# Mutating an antibody Fv against a RidA family protein

The target was a RidA family protein from the Terrabacteria group: MPLEDKATRLRIMREIAKYDMDTSLMNCSVINGVVYIDGRVSPMRSAGAPTDLRRVFENLEDTFRGMRDIQDVVIAVAYDTS

The starting Fv, numbered sequentially along each chain, was: VH: QVQLQESGPGLVKPSETLSLTCTVSGGSISNSDYSWGWIRQPPGKGLEWIGSIRDSGVSNYNPSLKSRVTISVDTSKNQFSLKMNSMTAADTAVYYCARSNLRRRRSDGYGSPIPFEYWGQGTLVTVSS VL: QSALTQPPSVSGAPGQRVAISCTGSSAFNFNLIKAHWYQQLPRTAPKLLIYGNDKRPSGVPDRFSGSQSGTSASLVITGLQPEDEADYFCQSHDLSLYARVFGTGTKVTVL

Predicted complex (target, then binder):
């Protein structure tokens, strides 16, 4: 993985980590500036945790697409319900 | 209106390098809302994505072509270009440049990958021995 | 070889309905990774017709519609007109290749 893709992946993961979600079954990779997110994401029970995970990832996608180093975003995540 | 126009040689000898330029008018290639792509179509056949690039220089390539393709952007000339090494007769095709709007997701829901919304007219490149 | 297979041709009389399938391997799930459709009139560049499985850009008539089911996407043309005679290509993203992929293409003939 090129150094730029590794740095981009870390930035992506930091943005995702701002939300209190169970991402233990989520995969994220960056290949030539394209962000790939797949697997499963589940809600957390803690206070303040988001309940509409689809909307969270829609907002994240918009944020990622605004980043200079991102060529495209491909999200194929299954969202579990609480 | 945004217009895209491909330019370059219509004839390339086998083993030589193809160089094509796409000139953007009616819009700016430095606008970070857009991604710019190259697609080709052999006569009578289907479409093949070659690669895409942003104003920042970040590029992504079709793995089947990556070893011999370079896409670059020149924001000062409002152009982006394609270089393809080691041309063969199988590379004879119409070459298109195209634009994708990264912001489409905000208004219309979700698409992956982003579509190519504007295309140039295309330019035929023949590889002739 | 394209990972997205379309019938080579379909035909219909004016006013009829035609459907074009775009079928991927198990690596595709159009509920998650959306398909796009392009119309290519003879000797012209492709034009975006449907994006995100079922959405029409401004200016595309509502007789063009799209849908999906798992590994398959579909383009439907109702009220077929002579100007619809063209090649149609689906497009999506192959997650195993990490690449944009066009379908094999379908020629629509208006009888």
């Amino acid at each position: 993985m090129p150094l730029e893709d590794k740095a981009t992946r870390l930035r992506i993961m930091r943005e995702i980590a701002k939300y209190d979600m169970d991402t233990s079954l989520m995969n994220c990779s960056v290949i030539n500036g394209v962000v790939y997110i797949d697997g499963r994401v589940s809600p957390m029970r803690s206070a303040g945790a988001p309940t509409d995970l689809r909307r969270v990832f829609e907002n994240l996608e918009d944020t990622f697409r605004g980043m200079r180093d991102i060529q495209d975003v491909v999200i194929a995540v299954a969202y579990d319900t609480s | 209106q945004v217009q895209l126009q491909e330019s370059g040689p219509g004839l390339v000898k086998p083993s030589e390098t193809l160089s094509l330029t796409c000139t953007v008018s009616g819009g700016s290639i430095s606008n970070s809302d857009y991604s710019w792509g190259w697609i080709r179509q052999p006569p009578g056949k289907g479409l093949e994505w070659i690669g895409s690039i942003r104003d920042s220089g970040v590029s992504n390539y079709n793995p089947s072509l990556k070893s011999r393709v370079t896409i670059s952007v020149d924001t000062s000339k409002n152009q982006f270009s394609l270089k393809m090494n080691s041309m063969t007769a199988a590379d004879t095709a119409v070459y298109y440049c195209a634009r994708s709007n990264l912001r489409r997701r905000r208004s219309d829901g979700y698409g992956s990958p982003i579509p190519f919304e504007y295309w140039g007219q295309g330019t035929l490149v023949t590889v002739s021995s | 070889q394209s990972a997205l297979t379309q019938p080579p041709s379909v035909s219909g009389a004016p006013g009829q309905r035609v459907a074009i399938s775009c079928t991927g391997s198990s690596a595709f799930n159009f509920n998650l990774i959306k398909a796009h459709w392009y119309q290519q009139l003879p000797r012209t560049a492709p034009k975006l017709l449907i994006y995100g499985n079922d959405k029409r850009p401004s200016g595309v008539p509502d007789r063009f519609s799209g849908s999906q089911s798992g590994t398959s996407a579909s383009l439907v043309i109702t009220g077929l007109q002579p100007e619809d005679e063209a090649d149609y290509f689906c497009q999506s993203h192959d997650l195993s290749l990490y690449a944009r992929v066009f379908g094999t293409g379908t020629k629509v003939t208006v009888l």

Every structure and binding outcome here was predicted by computation, not measured.

## Round 1: VH L102Q

Let's talk about VH L102Q, which was predicted to help binding. In CDR-H3, Leu102 had only grazed target Arg65 and Gln71. Glutamine hydrogen-bonded to Arg65 and the Gln71 backbone, so its amide probably suited these polar neighbours better than a hydrocarbon did. Elsewhere, VH Lys66 gained a hydrogen bond to target Asn32, and VH Ile114 settled against Arg65. The mutation entered the working design.

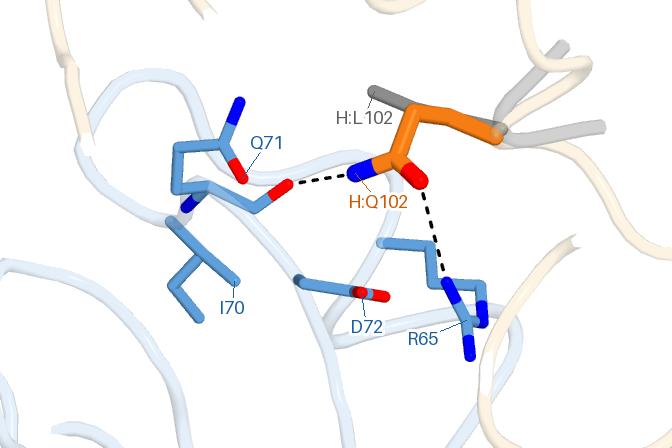
VH L102Q, with the old side chain in gray, the new one in orange, and target Arg65, Ile70, Gln71 and Asp72 in blue. In every panel, a dashed line is a polar contact in that particular model; the description keeps to bonds found in a majority of the models.

## Round 2: VH S35W

The predicted affinity of VH S35W came out far behind that of the working design. Ser35, in CDR-H1, had hydrogen-bonded to target Gln71. Tryptophan removed the hydroxyl and probably did not fit, although the variant could not be placed reliably on the target. Serine stayed.

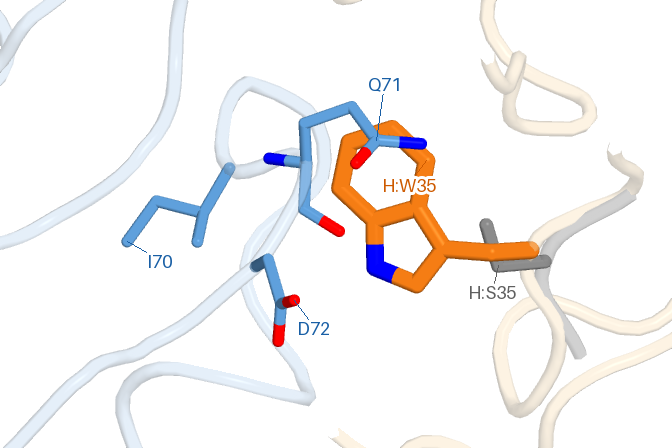
VH S35W laid onto the earlier design's pose, beside target Ile70, Gln71 and Asp72.

## Round 3: VL Y98K

In the model, VL Y98K appeared to boost binding. Like the tyrosine, this CDR-L3 lysine lay against target Ile31 and Tyr36, and its backbone added a hydrogen bond to Tyr36. A flexible chain may have fitted better than a rigid ring. Although VH Arg103 lost its salt bridge to target Asp62, the mutation was carried forward.

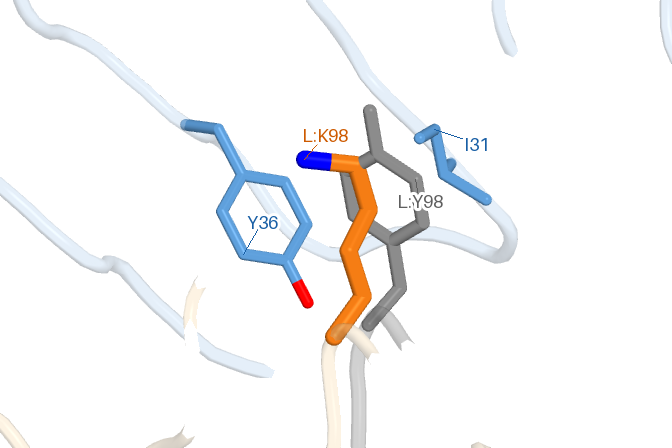
VL Y98K with target Ile31 and Tyr36.

## Round 4: VH R103K and VL R100K

If tested, VH R103K with VL R100K was expected to finish level with the working design. In CDR-H3, Arg103 had touched target Gly66 and hydrogen-bonded to the Asp62 backbone, whereas lysine found no lasting partner. In CDR-L3, Lys100 kept the salt bridge to target Asp72, suggesting that either positive side chain could serve. Neither mutation was kept.

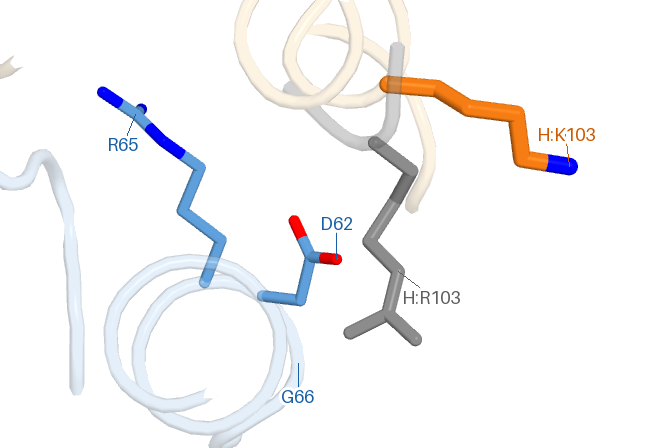
VH R103K near target Asp62, Arg65 and Gly66.

## Round 5: VL L32F

Mutant VL L32F showed diminished binding in the model. Leu32, in CDR-L1, had rested on target Ala76, and the larger ring also reached Val77 and Ala78. Meanwhile, VH Arg103 lost its hydrogen bond to the target Asp62 backbone. Touching more of the target brought no benefit, and leucine remained.

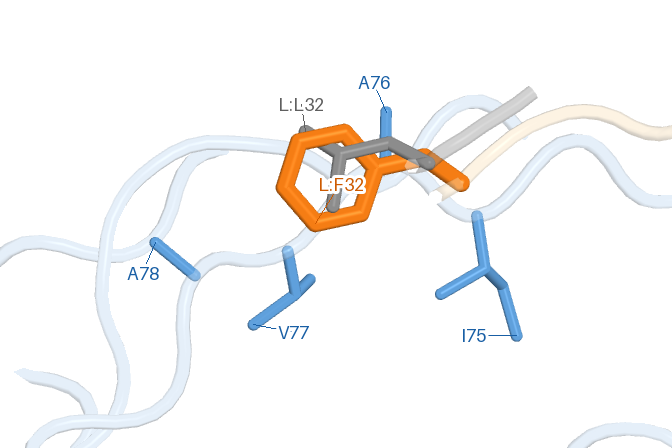
VL L32F beside target Ile75, Ala76, Val77 and Ala78.

## Round 6: VH R103I

Consider VH R103I, which left predicted binding about unchanged. Isoleucine gave up the arginine's contacts with target Asp62 and Gly66 and leaned on Arg65 instead. Together with the earlier lysine variant, this suggested that neither the charge nor the hydrogen bond of VH Arg103 was essential. The mutation was not adopted.

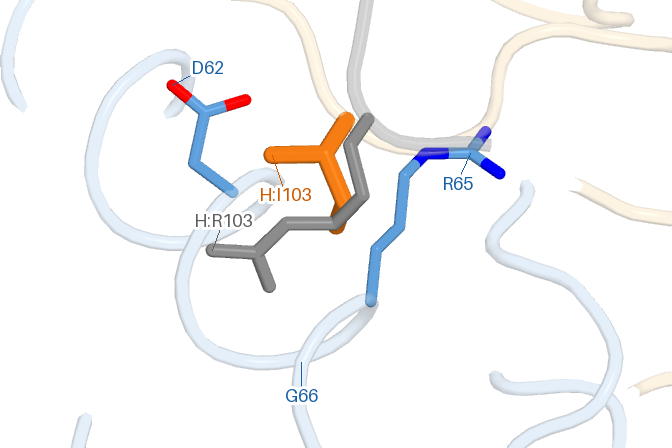
VH R103I with target Asp62, Arg65 and Gly66.

## Round 7: VH S56A and VH R106K

Set against the working design, the computed affinity of VH S56A with VH R106K came out even. In CDR-H2, Ala56 still touched target Arg68 but lacked the hydroxyl that had bonded to its backbone. In CDR-H3, Lys106 only brushed target Glu58, where arginine had formed a salt bridge. Both polar links seemed dispensable, though the pair was not kept.

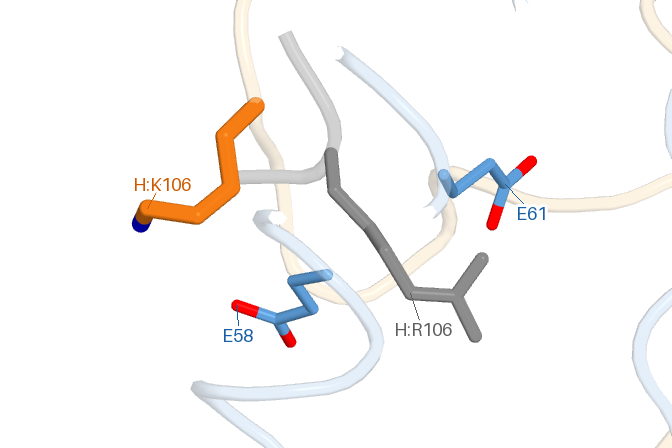
VH R106K near target Glu58 and Glu61.

## Round 8: VL L32I

According to the prediction, VL L32I appeared to compromise binding. Isoleucine met target Ala76 just as leucine had, so the contacts did not explain the decline. Branching closer to the backbone may have suited the loop less well. Leucine was retained.

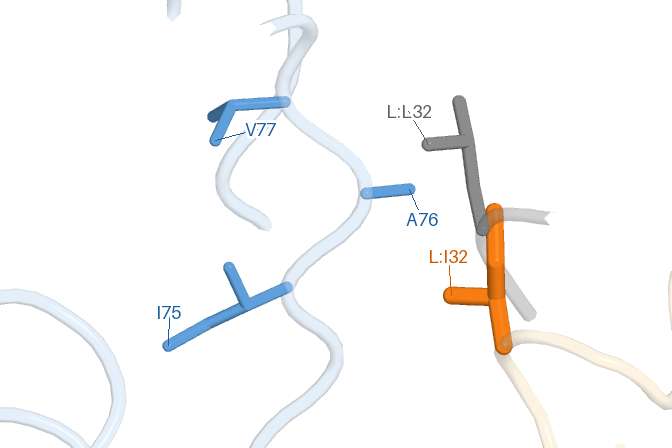
VL L32I beside target Ile75, Ala76 and Val77.

## Round 9: VL I33N

Put to a test, VL I33N was expected to fall far behind the working design. Ile33, in CDR-L1, had nestled against target Val74 and Ala76, but asparagine hardly reached that stretch. A polar amide was probably a poor match for these hydrophobic side chains. VH Asn60 also lost its contact with target Gln71, and VH Arg103 its bond to Asp62. The mutation was dropped.

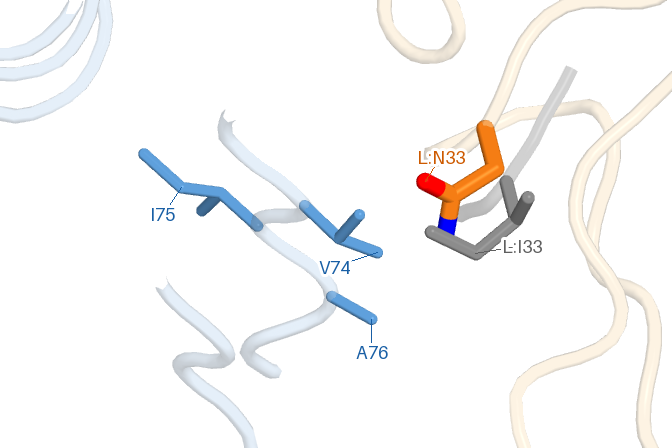
VL I33N with target Val74, Ile75 and Ala76.

## Round 10: VL K98R

Mutant VL K98R preserved predicted binding. Arginine still lay against target Ile31 and Tyr36. The backbone hydrogen bond to Tyr36 disappeared, while VL Leu95 gained a contact with that residue. Either long, positive side chain seemed acceptable, and the working design kept lysine.

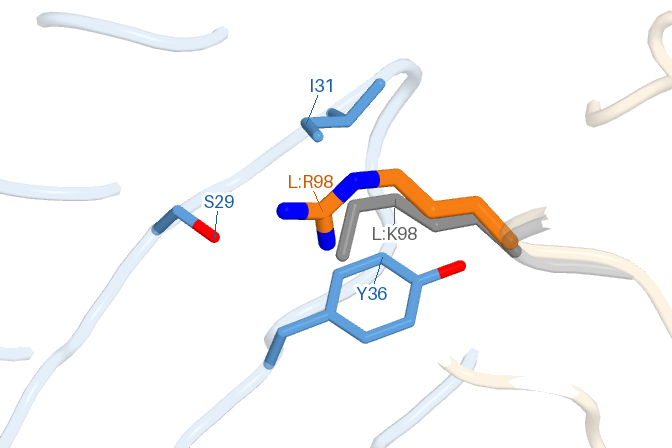
VL K98R near target Ser29, Ile31 and Tyr36.

## Round 11: VH R54K

Let's turn to VH R54K, which was predicted to hurt binding. Arg54, in CDR-H2, had hydrogen-bonded to the backbones of target Arg65 and Ile70. Lysine still touched Gln71 but bonded only to Ile70, probably because one amine could not span what arginine's broad guanidinium group had. Nearby CDR-H2 contacts shifted, and VH Gln102 lost its bond to Arg65. Arginine stayed.

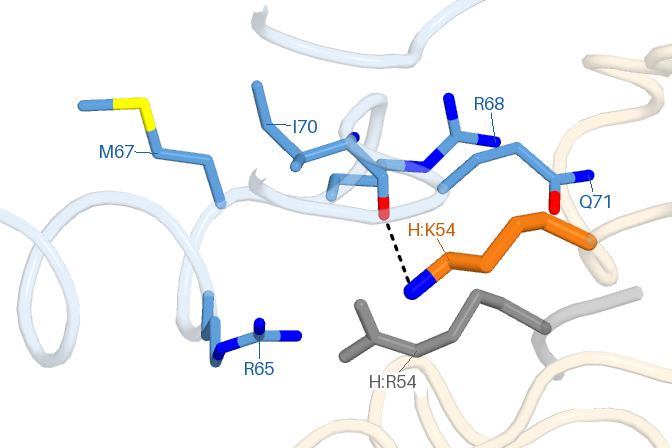
VH R54K among target Arg65, Met67, Arg68, Ile70 and Gln71.

## Round 12: VH S112K and VL I33Y

The modelled affinity of VH S112K with VL I33Y came out far behind that of the working design. Ser112, in CDR-H3, had hydrogen-bonded to the target Val73 backbone, while VL Ile33 had covered Val74 and Ala76. No trustworthy bound structure emerged for the variant. Either larger side chain might have crowded the interface, but their effects could not be separated, and both were discarded.

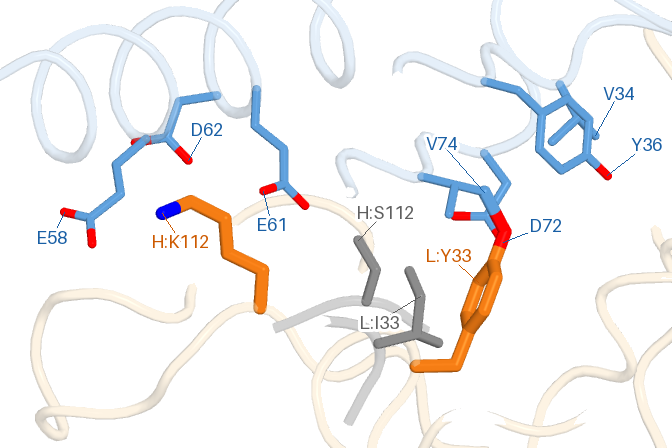
VL I33Y and VH S112K with target Val34, Tyr36, Glu58, Glu61, Asp62, Asp72 and Val74.

## Round 13: VL L32W

By the calculation, VL L32W appeared to weaken binding. Tryptophan extended from target Ala76 to Val77 and Ala78 and hydrogen-bonded to the Val77 backbone. However, VH Asn60, Gln102 and Arg103 lost contacts with target Gln71, Arg65 and Asp62, respectively. The bulky ring may have shifted how VH sat, and it was not kept.

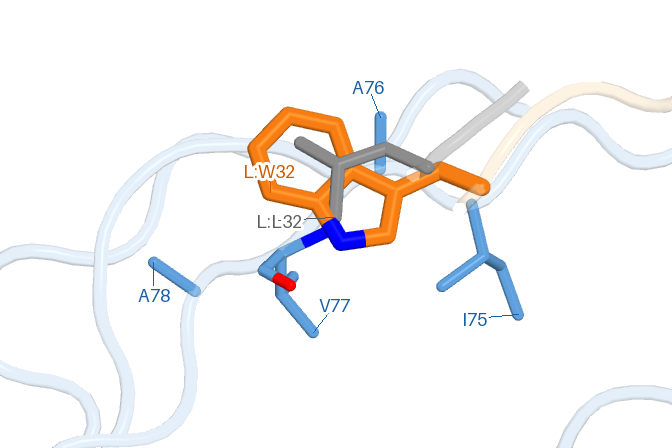
VL L32W beside target Ile75, Ala76, Val77 and Ala78.

## Round 14: VH S52H and VL L32K

If tested, VH S52H with VL L32K was expected to trail the working design by a wide margin. In CDR-H2, Ser52 had only skimmed target Gln71, while histidine pressed against it and made a backbone hydrogen bond. VL Lys32 still met target Ala76.

VH Ser35 lost its bond to Gln71, and VH Arg103 and Ile114 lost contacts with target Asp62 and Arg65. Crowding around Gln71 or a charge beside Ala76 could have been responsible. Neither mutation was tried alone, and neither was kept.

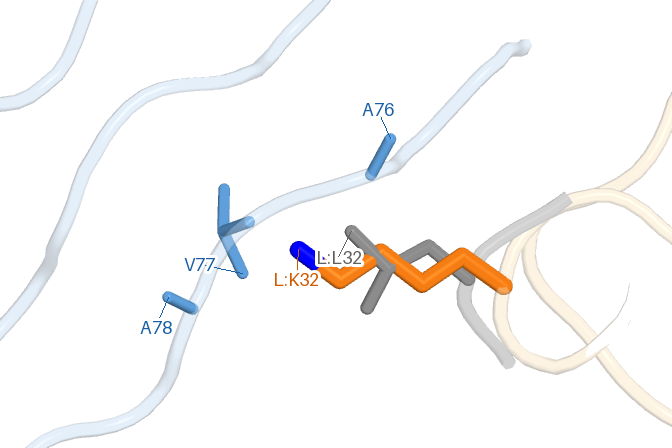
VL L32K near target Ala76, Val77 and Ala78.

## Round 15: VH S107P and VH I114R

The double mutant VH S107P and VH I114R showed enhanced predicted binding. Both sites lay in CDR-H3, and position 107 had no steady target partner before or after. Arg114 kept the isoleucine's contact with target Arg65 and added a salt bridge to Glu61, which may have outweighed repulsion between the two arginines.

VH Tyr110 also gained contacts with target Glu61 and Asp62, including a hydrogen bond to the latter, while VH Arg103 lost its bond to the Asp62 backbone. Proline may have stiffened the loop, so the credit belonged to the pair. Both joined the working design.

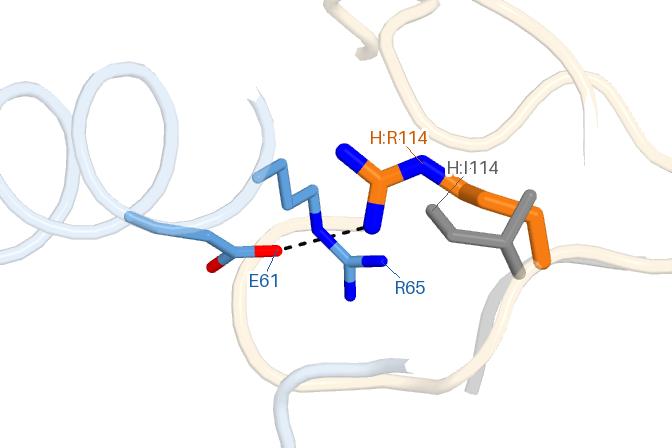
VH I114R with target Glu61 and Arg65.

## Round 16: VL H93D

Take VL H93D, which hurt binding in the model. His93, in CDR-L3, had hydrogen-bonded to target Tyr36 and rested on Val74. Aspartate scarcely met either, probably being too short for the first and too polar for the second. Several VH contacts also rearranged. Histidine was retained.

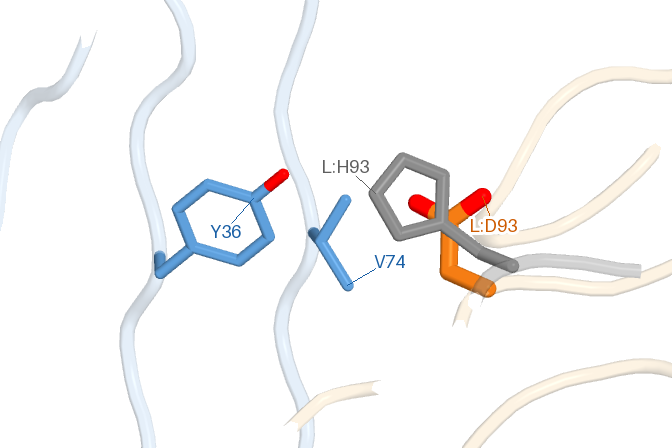
VL H93D beside target Tyr36 and Val74.

## Round 17: VH S35A

Against the working design, the predicted affinity of VH S35A came out behind. Without the hydroxyl, alanine could not hydrogen-bond to target Gln71, and VH Arg54 also lost its bond to the Arg65 backbone. New bonds from the VH Ser52 and Val58 backbones to Gln71 apparently did not compensate. Serine stayed.

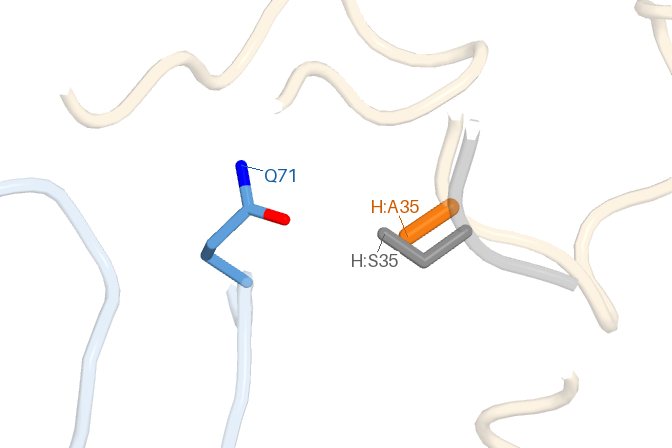
VH S35A with target Gln71.

## The final design

The best design combined VH L102Q, S107P and I114R with VL Y98K, and was predicted to bind far better than the starting Fv, through a confidently modelled interface.

Its sequence was: VH: QVQLQESGPGLVKPSETLSLTCTVSGGSISNSDYSWGWIRQPPGKGLEWIGSIRDSGVSNYNPSLKSRVTISVDTSKNQFSLKMNSMTAADTAVYYCARSNQRRRRPDGYGSPRPFEYWGQGTLVTVSS VL: QSALTQPPSVSGAPGQRVAISCTGSSAFNFNLIKAHWYQQLPRTAPKLLIYGNDKRPSGVPDRFSGSQSGTSASLVITGLQPEDEADYFCQSHDLSLKARVFGTGTKVTVL

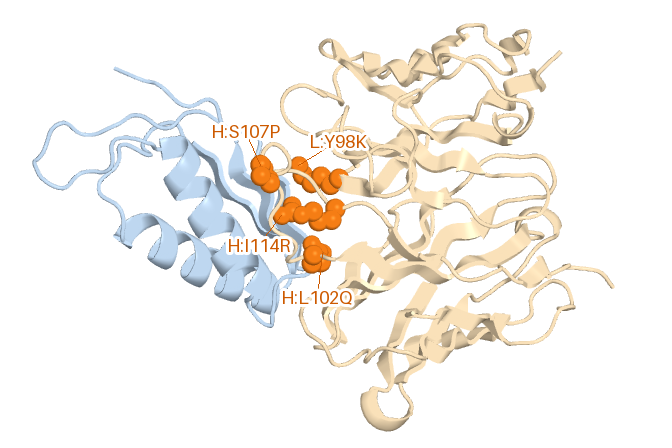
The final complex, with the target in pale blue, the binder in pale orange and the mutated side chains as orange spheres.

## What this target wanted from a binder

Around target Arg65, Ile70 and Gln71, the predictions favored well-placed hydrogen bonds: a small hydroxyl at VH 35, arginine at VH 54 and glutamine at VH 102. At the acidic helix, they favored VH Arg114 facing target Glu61, tried only together with VH Pro107.

Over target Val74 and Ala76, the preferred partners were aliphatic, specifically VL Leu32 and Ile33. Target Tyr36 was best matched by VL His93 and a lysine or arginine at VL 98, while a positive side chain at VL 100 paired with target Asp72. VH 56, 103 and 106 tolerated the mutations tried.

The predictions argued against enlarging VH Ser35 or removing its hydroxyl, shortening VH Arg54, putting an aromatic ring or even isoleucine at VL 32, and placing short polar side chains at VL 33 or 93. Extra local contacts were not enough to improve predicted binding, so each mutation had to be judged across the whole interface.